Shaping a minibinder against Aureobasidium malate dehydrogenase

Our starting design is a three-helix minibinder of 64 residues that sits on a largely hydrophobic patch of malate dehydrogenase from Aureobasidium. Every structure and outcome here is a computer prediction, with nothing measured at the bench.

Target: MTLALPTPSTTSKQNSVPLNGLPDPGALSLKYITLGVGTQNYSCSAAGAIPTSIGAVADLYDASMLMSPSKLSLIPSFAAVAYSTHTWFDLPTLGHHWFSAAGVPTFDLEGKGFLSAKKVSGVPAPSGCIASSIDWLFLEDDGRGVSRNVQAVYRVETAGGNPPATCSKAGVVKVPYAAEYWFYG

Starting binder: MKFSPDDVELIRYIFERRRKRPDVTDNERRAIERAMKLLEKYANNAAKFLKELEKLSKEFEAAR

Modelled complex:
Amino acid sequence: MTLALPTPSTTSKQNSVPLNGLPDPGALSLKYITLGVGTQNYSCSAAGAIPTSIGAVADLYDASMLMSPSKLSLIPSFAAVAYSTHTWFDLPTLGHHWFSAAGVPTFDLEGKGFLSAKKVSGVPAPSGCIASSIDWLFLEDDGRGVSRNVQAVYRVETAGGNPPATCSKAGVVKVPYAAEYWFYG
Amino acid sequence: MKFSPDDVELIRYIFERRRKRPDVTDNERRAIERAMKLLEKYANNAAKFLKELEKLSKEFEAAR
């Protein structure tokens, strides 16, 4: 008896961003999947104050291994935990993510693209994440004319990054986080 | 909740890359080796692995 093995193409090759209620990418095509690892930064005016978001600072890594058939990636959870030991997460970077002085989310993929972005939509991270985790987001080009090769990005599979409920002292609080960043153009 | 085989491979690569850096301390190398053993033990239970890794990370940071 000979069994014909099915080709795994349809289920294992559906590499579309997990939306979890975010808008679909429309006519845009997937360009890059990256793993972002860094901190969400918060300003504290004094002990007992409510932290105010400054934004993220992160390194972006090529996540071609994350294009496997797994729908739920646990790598951001690992990266966030490993990042809190300062240097255990050590991969070659593909690019960088930060917020400009004007609060503009900015993604520099070096030779692969550049995105100056505006938040369009956000949803809570799904329940079952191992750490308290920041929202999943959809961001689009902000219309300032500086973006290249990419026009939108999803932040999904987030891990960590939420601030303490109240500040312990004045200063900047850096909270480790990781996420997948799926770039469309 | 399980790591995929690809997740395990990437995590192992990250640990090995860090362990092999010329500036790694003996204390850090030992901590990474413990973390790699945790991965072997708990590959089928990602939540347990991450919980144990976090404990190990806090112990390492406290000893720095």
């Amino acid at each position: 008896m000979t069994l014909a093995l099915p080709t795994p193409s349809t289920t294992s090759k559906q590499n579309s961003v997990p939306l979890n209620g975010l808008p679909d990418p429309g006519a845009l095509s997937l360009k890059y999947i990256t793993l972002g690892v860094g901190t969400q930064n918060y300003s504290c005016s004094a002990a007992g104050a409510i932290p105010t978001s400054i934004g993220a600072v992160a390194d972006l890594y090529d996540a071609s291994m994350l294009m496997s058939p797994s729908k739920l990636s646990l790598i951001p959870s690992f990266a966030a935990v490993a990042y809190s030991t300062h240097t255990w997460f050590d991969l070659p970077t593909l690019g960088h993510h930060w917020f400009s002085a004007a609060g503009v989310p900015t993604f520099d993929l070096e030779g692969k693209g550049f995105l100056s972005a505006k938040k369009v939509s956000g949803v809570p991270a799904p329940s079952g994440c191992i750490a308290s985790s920041i929202d999943w987001l959809f961001l689009e080009d902000d219309g300032r004319g500086v973006s290249r090769n990419v026009q939108a990005v999803y932040r999904v599979e987030t891990a960590g990054g939420n601030p303490p409920a109240t500040c312990s002292k004045a200063g900047v609080v850096k909270v480790p986080y990781a996420a997948e960043y799926w770039f469309y153009g | 909740m399980k790591f995929s085989p690809d997740d395990v491979e990437l995590i192992r690569y990250i640990f090995e890359r860090r362990r092999k850096r010329p500036d790694v301390t003996d204390n850090e190398r030992r901590a990474i080796e413990r973390a790699m053993k945790l991965l072997e033990k708990y590959a089928n239970n990602a939540a347990k692995f991450l919980k144990e890794l976090e404990k190990l990370s806090k112990e390492f940071e406290a000893a720095r």

Below, residues numbered up to 64 belong to the binder, and higher numbers to the target. The binder's first helix runs across Ile75, Phe78, Phe89 and Leu91, while Arg17 and Arg21 pair with Asp90. Its second helix leans on Trp88, and its third covers Phe78, Val81 and Trp88. Each new design is made from the template, meaning the best design so far.

Leu50, in the third helix, rests on Ser77, Phe78, Val81 and Ile130. What does Leu50 to Ile do?

Result: The substitution is predicted to be harmful. Isoleucine touches Ser77 and Cys129 but leaves Phe78, Val81 and Ile130, so branching nearer the backbone probably fits this surface less well.

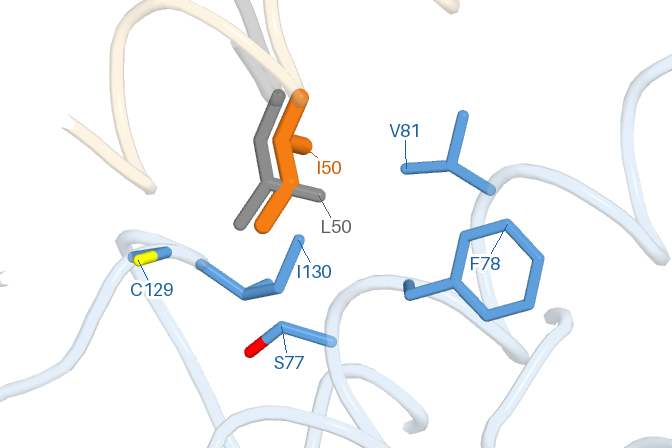
Leu50 to Ile near Ser77, Phe78 and Val81, with the old side chain gray, the new orange and target residues blue. These views use one predicted model apiece and draw its polar contacts as dashes; the description keeps to bonds found in a majority of the models.

Met1 lies on Leu74, Asp7 in the first helix meets Ile75, and Ser57 in the third grazes Val81, Thr85 and Trp88. What about Met1 to Ala, Asp7 to Glu and Ser57 to Leu?

Result: Predicted to be helpful, this design becomes the template. Glu7 hydrogen bonds to the backbone of Ser73 and Leu74, Leu57 meets Trp88, and Ala1 hardly reaches Leu74. Glutamate's extra length plausibly matters, though the credit cannot be divided.

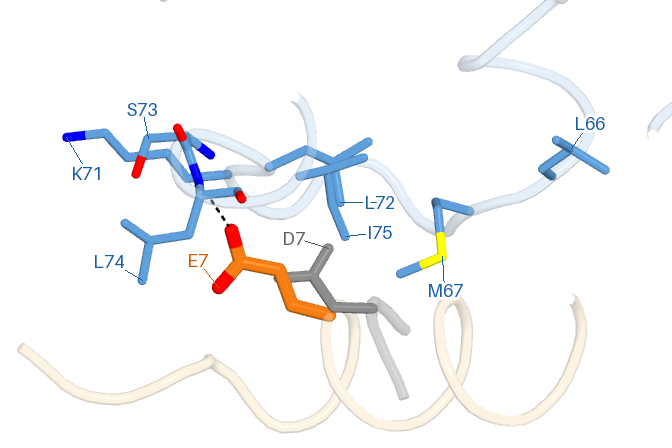
Asp7 to Glu beside Leu72, Ser73, Leu74 and Ile75.

Arg21, in a loop, forms a salt bridge with Asp90. Does Arg21 to Lys matter?

Result: It is predicted to be helpful and is carried forward. Lysine keeps the same bridge, so the contacts leave the gain unexplained.

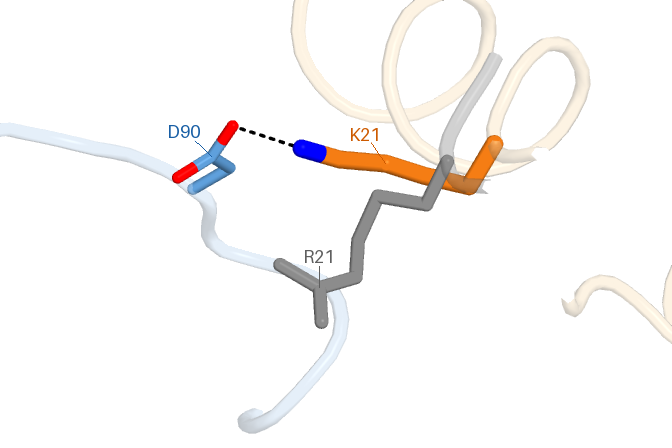
Arg21 to Lys beside Asp90.

In the first helix, Asp6 brushes Lys71 and Leu72, Glu7 holds the target's backbone, and Phe15 touches Phe78 and Trp88. What follows from Asp6 to Tyr, Glu7 to Met and Phe15 to Trp?

Result: Together they are predicted to be harmful. The binder shifts, putting Tyr6 on Lys71 and Leu72, Met7 on Ser73, Leu74 and Phe78, and Trp15 on Val81, Thr85 and Trp88. Losing Glu7's hydrogen bonds, and the hold of Leu10 and Ile11 on Ile75, may outweigh the new packing.

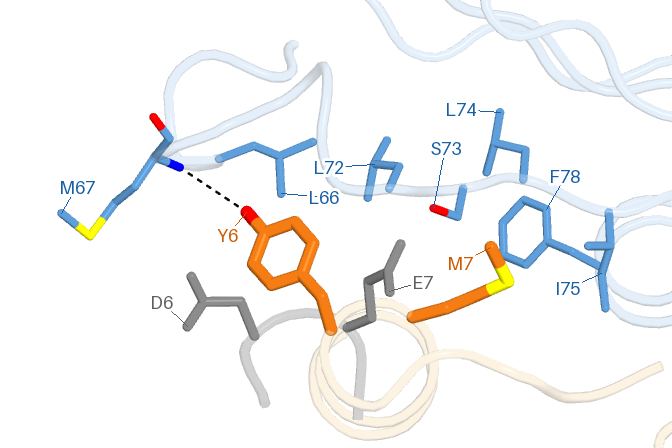
Glu7 to Met and Asp6 to Tyr near Leu72, Leu74 and Phe78.

Ile11 in the first helix covers Ile75 and Phe78, Arg17 pairs with Asp90, and Leu57 now meets Ala82. How do Ile11 to Trp, Arg17 to His and Leu57 to Trp fare?

Result: They are predicted to be very harmful. No reliable placement emerges, perhaps because two large rings crowd the interface while mostly neutral histidine weakens a charge pair.

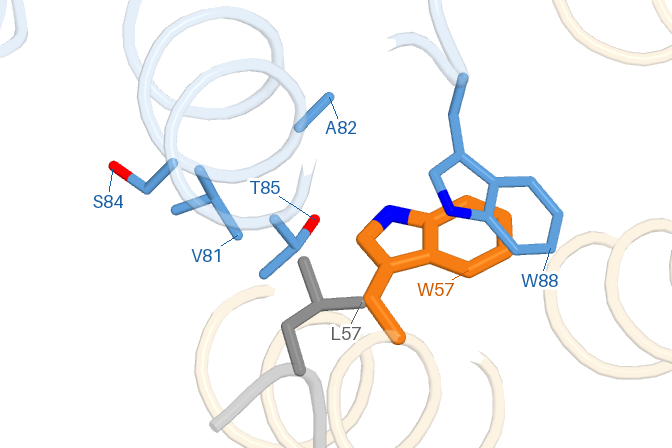
Leu57 to Trp near Ala82, Thr85 and Trp88.

Tyr13 touches Leu91, Phe15 spans Phe78 and Trp88, and Phe60 in the third helix lies on Thr85 and Trp88. What of Tyr13 to Arg, Phe15 to Tyr and Phe60 to Lys?

Result: The set is predicted to be harmless but no advance, so the template stays. Tyr15 keeps both partners, Arg13 and Lys60 find no lasting contact, and Glu61 gains a hydrogen bond to Ser84. The rings at 13 and 60 seem dispensable in this combination.

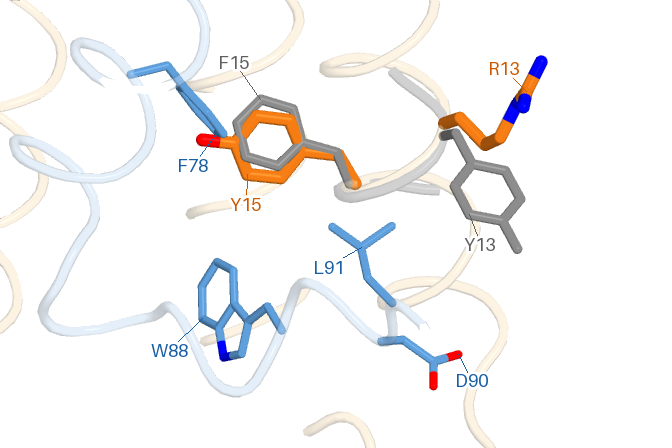
Phe15 to Tyr and Tyr13 to Arg near Phe78, Trp88 and Leu91.

Leu53, in the third helix, presses against Phe78 and Val81. What happens with Leu53 to Lys?

Result: This lone substitution is predicted to be severely harmful. The binder cannot be placed with confidence, probably because burying a charge among hydrophobic side chains is costly.

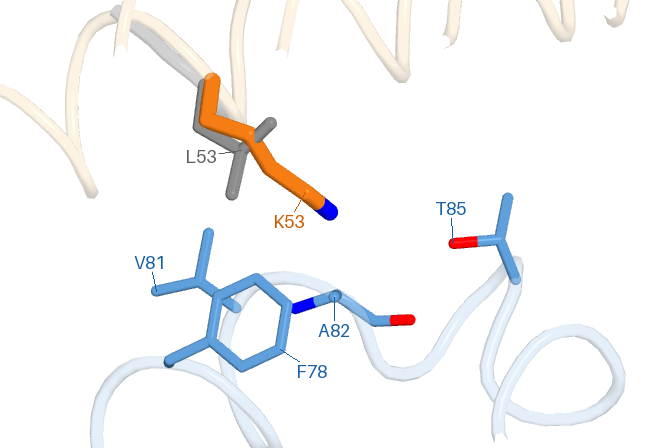
Leu53 to Lys, overlaid on the template's pose, near Phe78 and Val81.

Ala1 only skims Leu74, as Ala31 in the second helix does Trp88. What comes of Ala1 to His and Ala31 to Thr?

Result: The pair is predicted to be helpful and joins the template. His1 lies against Leu74 and Cys129, while Thr31 still only skims Trp88. That suggests histidine's reach contributes, though neither substitution is tested alone.

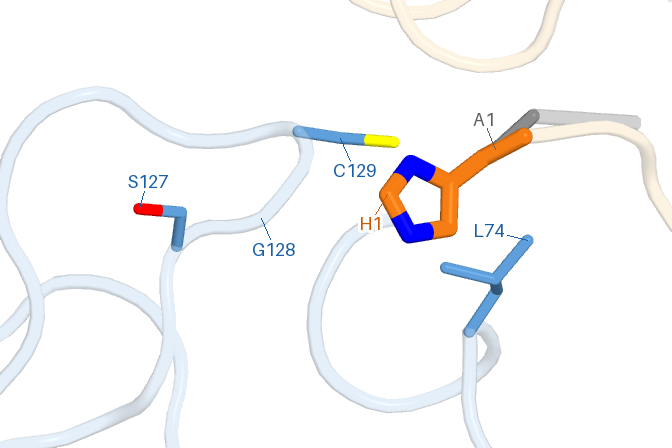
Ala1 to His near Leu74 and Cys129.

Glu7 lies along Lys71 through Ile75, Glu28 in the second helix hydrogen bonds to Trp88, and Leu57 touches Ala82. How about Glu7 to Asp, Glu28 to Arg and Leu57 to Tyr?

Result: These are predicted to be very harmful. Asp7 keeps only Ile75, Arg28 rests on Trp88, and Tyr57 meets Thr85, Thr87 and Trp88. The hydrogen bonds lost at 7 and 28 are a possible cause.

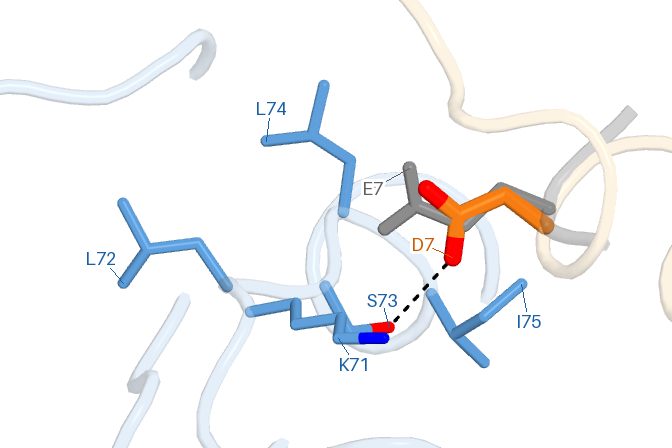
Glu7 to Asp beside Lys71 through Ile75.

Glu7 bonds to Ser73 and Leu74, Phe15 touches Phe78 and Trp88, and Phe60 touches Thr85 and Trp88. What do Glu7 to Asp, Phe15 to Leu and Phe60 to Tyr bring?

Result: A harmful effect is predicted. Tyr60 keeps its partners, but Asp7 loses the Ser73 bond and Leu15 loses Phe78, suggesting that the smaller side chains fall short.

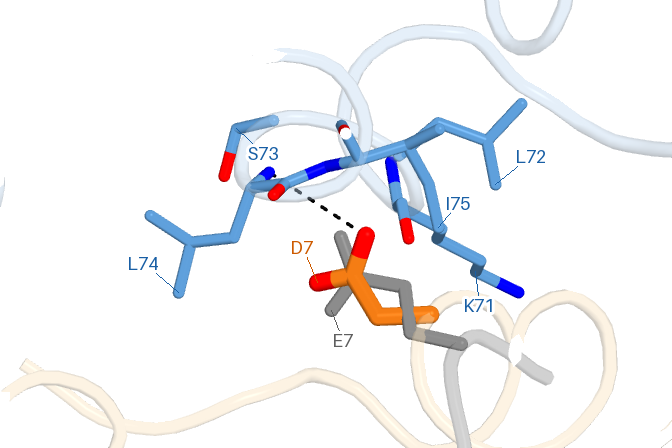
Glu7 to Asp near Ser73 and Leu74.

With Phe60 resting on Thr85 and Trp88, what does Phe60 to Glu do alone?

Result: It is predicted to be harmful. Glu60 makes no stable contact, but neither does Lys60 in the earlier harmless design. The negative charge may be at fault, or the substitutions accompanying lysine may compensate.

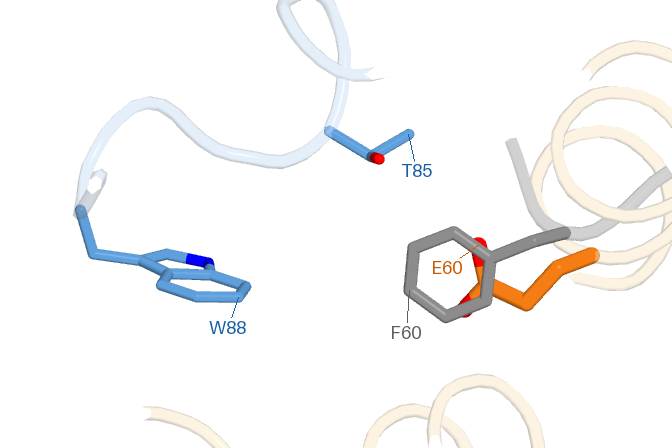
Phe60 to Glu near Thr85 and Trp88.

Asp6 sits at the fringe of Lys71 and Leu72, and Ile11 against Ile75 and Phe78. What should we expect from Asp6 to Gln and Ile11 to Lys?

Result: The pair is predicted to be severely harmful, leaving no dependable pose. A charge facing hydrophobic residues is the likelier cause, though it is not isolated.

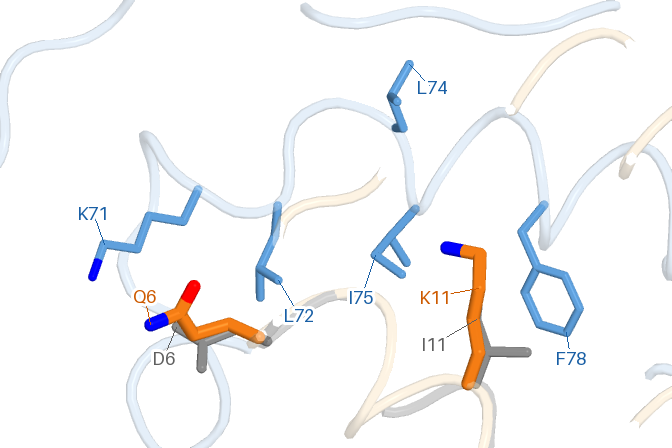
Ile11 to Lys and Asp6 to Gln, overlaid on the template's pose, near Leu72, Ile75 and Phe78.

Asp6 grazes Lys71 and Leu72, Glu28 bonds to Trp88, and Ala46 in the third helix grazes Leu74 and Cys129. Where do Asp6 to Ser, Glu28 to Trp and Ala46 to Val lead?

Result: The combination is predicted to be very harmful. Ser6 stays marginal, Trp28 meets Thr85 and Trp88, and Val46 reaches Leu74 and Cys129. This packing may not repay the loss of Glu28's bond and Phe60's contact with Trp88.

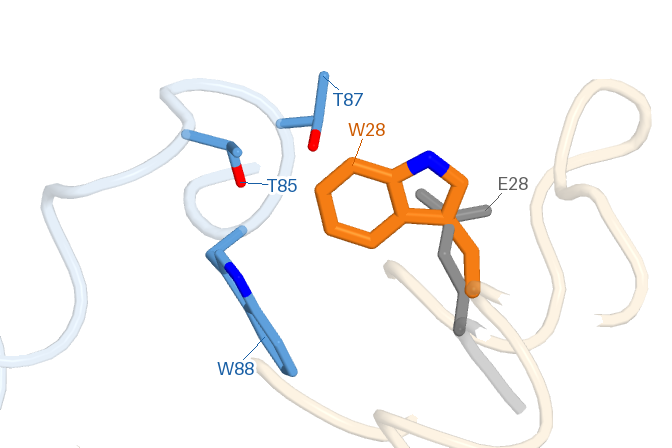
Glu28 to Trp near Thr85, Thr87 and Trp88.

Ile11 covers Ile75 and Phe78, Glu54 brushes Val81, and Phe60 covers Thr85 and Trp88. What about Ile11 to Phe, Glu54 to Ser and Phe60 to His?

Result: A strongly harmful effect is predicted. Phe11 trades its partners for Val81, Ser54 and His60 hold nothing steadily, and Glu7 leaves Lys71 and Ile75. The ring at 11 may be too bulky for isoleucine's place.

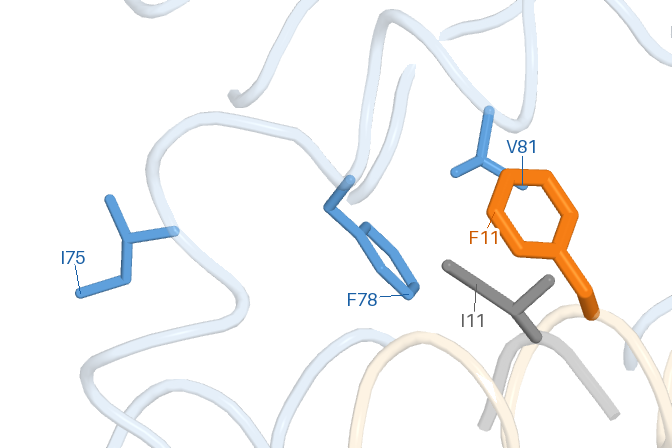
Ile11 to Phe near Ile75, Phe78 and Val81.

His1 touches Leu74 and Cys129, Thr31 skims Trp88, and Leu50 meets Ser77, Phe78, Val81 and Cys129. How do His1 to Trp, Thr31 to Asn and Leu50 to Phe fare?

Result: They are predicted to be very harmful. Trp1 adds Gly128, Phe50 keeps leucine's partners, and Asn31 loses only a faint touch, so the contacts do not explain the drop.

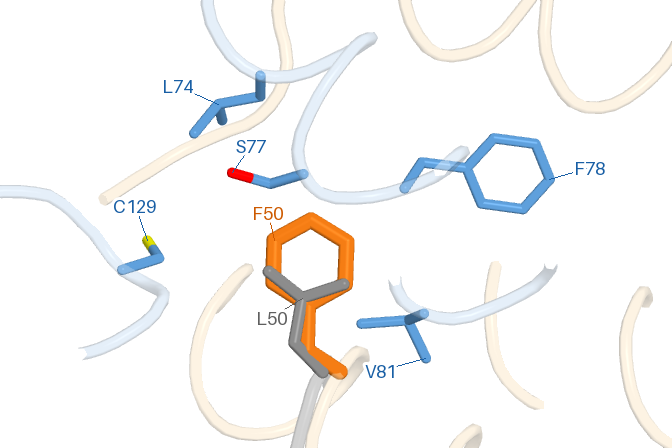
Leu50 to Phe near Ser77, Phe78, Val81 and Cys129.

Arg18 in the first helix lies on Trp88, and Phe60 on Thr85 and Trp88. What follows from Arg18 to Leu and Phe60 to Lys?

Result: This pairing is predicted to be strongly harmful. Both new residues scarcely reach the target, Lys21 loses its salt bridge, and Glu28 loses its hydrogen bond. Since Lys60 is tolerated in another combination, suspicion falls on losing Arg18, without proof.

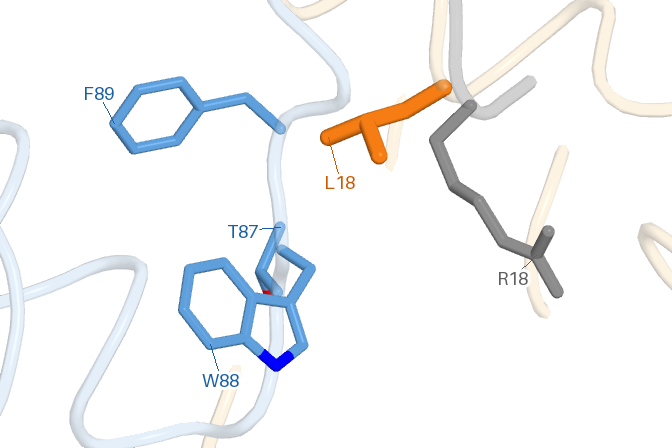
Arg18 to Leu near Thr87, Trp88 and Phe89.

Glu7 bonds to Ser73 and Leu74, nearby Leu10 touches Ile75, and Phe60 meets Thr85 and Trp88. What do Glu7 to Asp, Leu10 to Ala and Phe60 to Tyr do?

Result: The set is predicted to be harmful. Ala10 touches Leu66 and Ile75, and Tyr60 keeps its partners, but Asp7 makes no backbone bonds, again suggesting too short a reach.

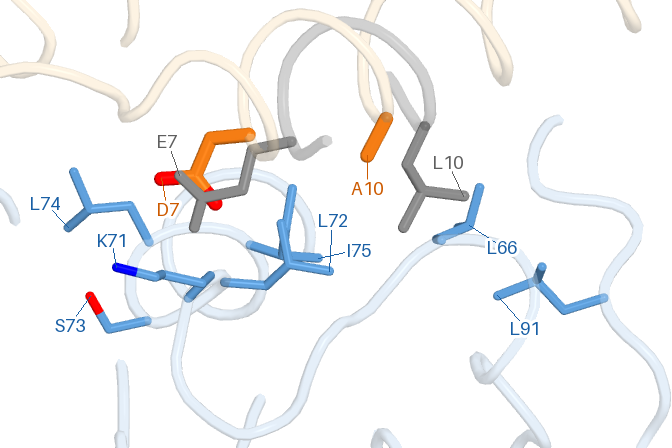
Glu7 to Asp and Leu10 to Ala near Leu66, Leu74 and Ile75.

The best design carries Met1 to His, Asp7 to Glu, Arg21 to Lys, Ala31 to Thr and Ser57 to Leu. It is predicted to be far better than the start, with a confidently modelled interface.

Best design: HKFSPDEVELIRYIFERRRKKPDVTDNERRTIERAMKLLEKYANNAAKFLKELEKLLKEFEAAR

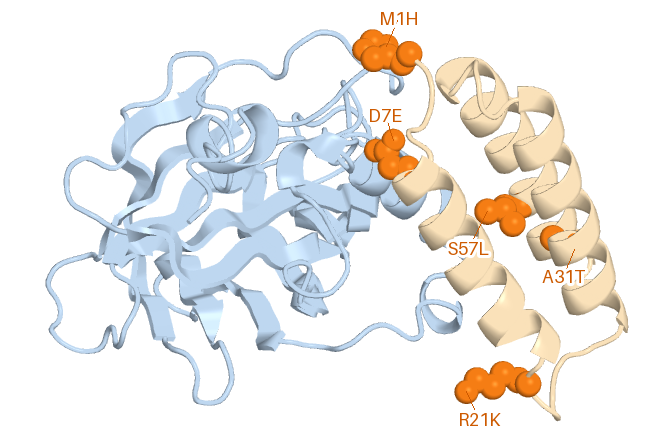
The whole complex, with the target pale blue, the binder pale orange and side chains changed from the start as orange spheres.

What, then, does this target want? The predictions favor aliphatic side chains of moderate size, Ile11, Leu50 and Leu53, over the patch formed by Ile75, Phe78 and Val81, with an aromatic ring at 15 spanning Phe78 and Trp88. Around these they favor Glu7 reaching the backbone of Ser73 and Leu74, Arg17 and Lys21 facing Asp90, Arg18 and Glu28 against Trp88, and His1 by Leu74 and Cys129. They argue against isoleucine at 50, lysine at 53 and glutamate at 60. Less directly, since these substitutions come in groups, they also discourage charge or large rings at 11, a shorter acid at 7, and trading hydrogen bonds for bulk.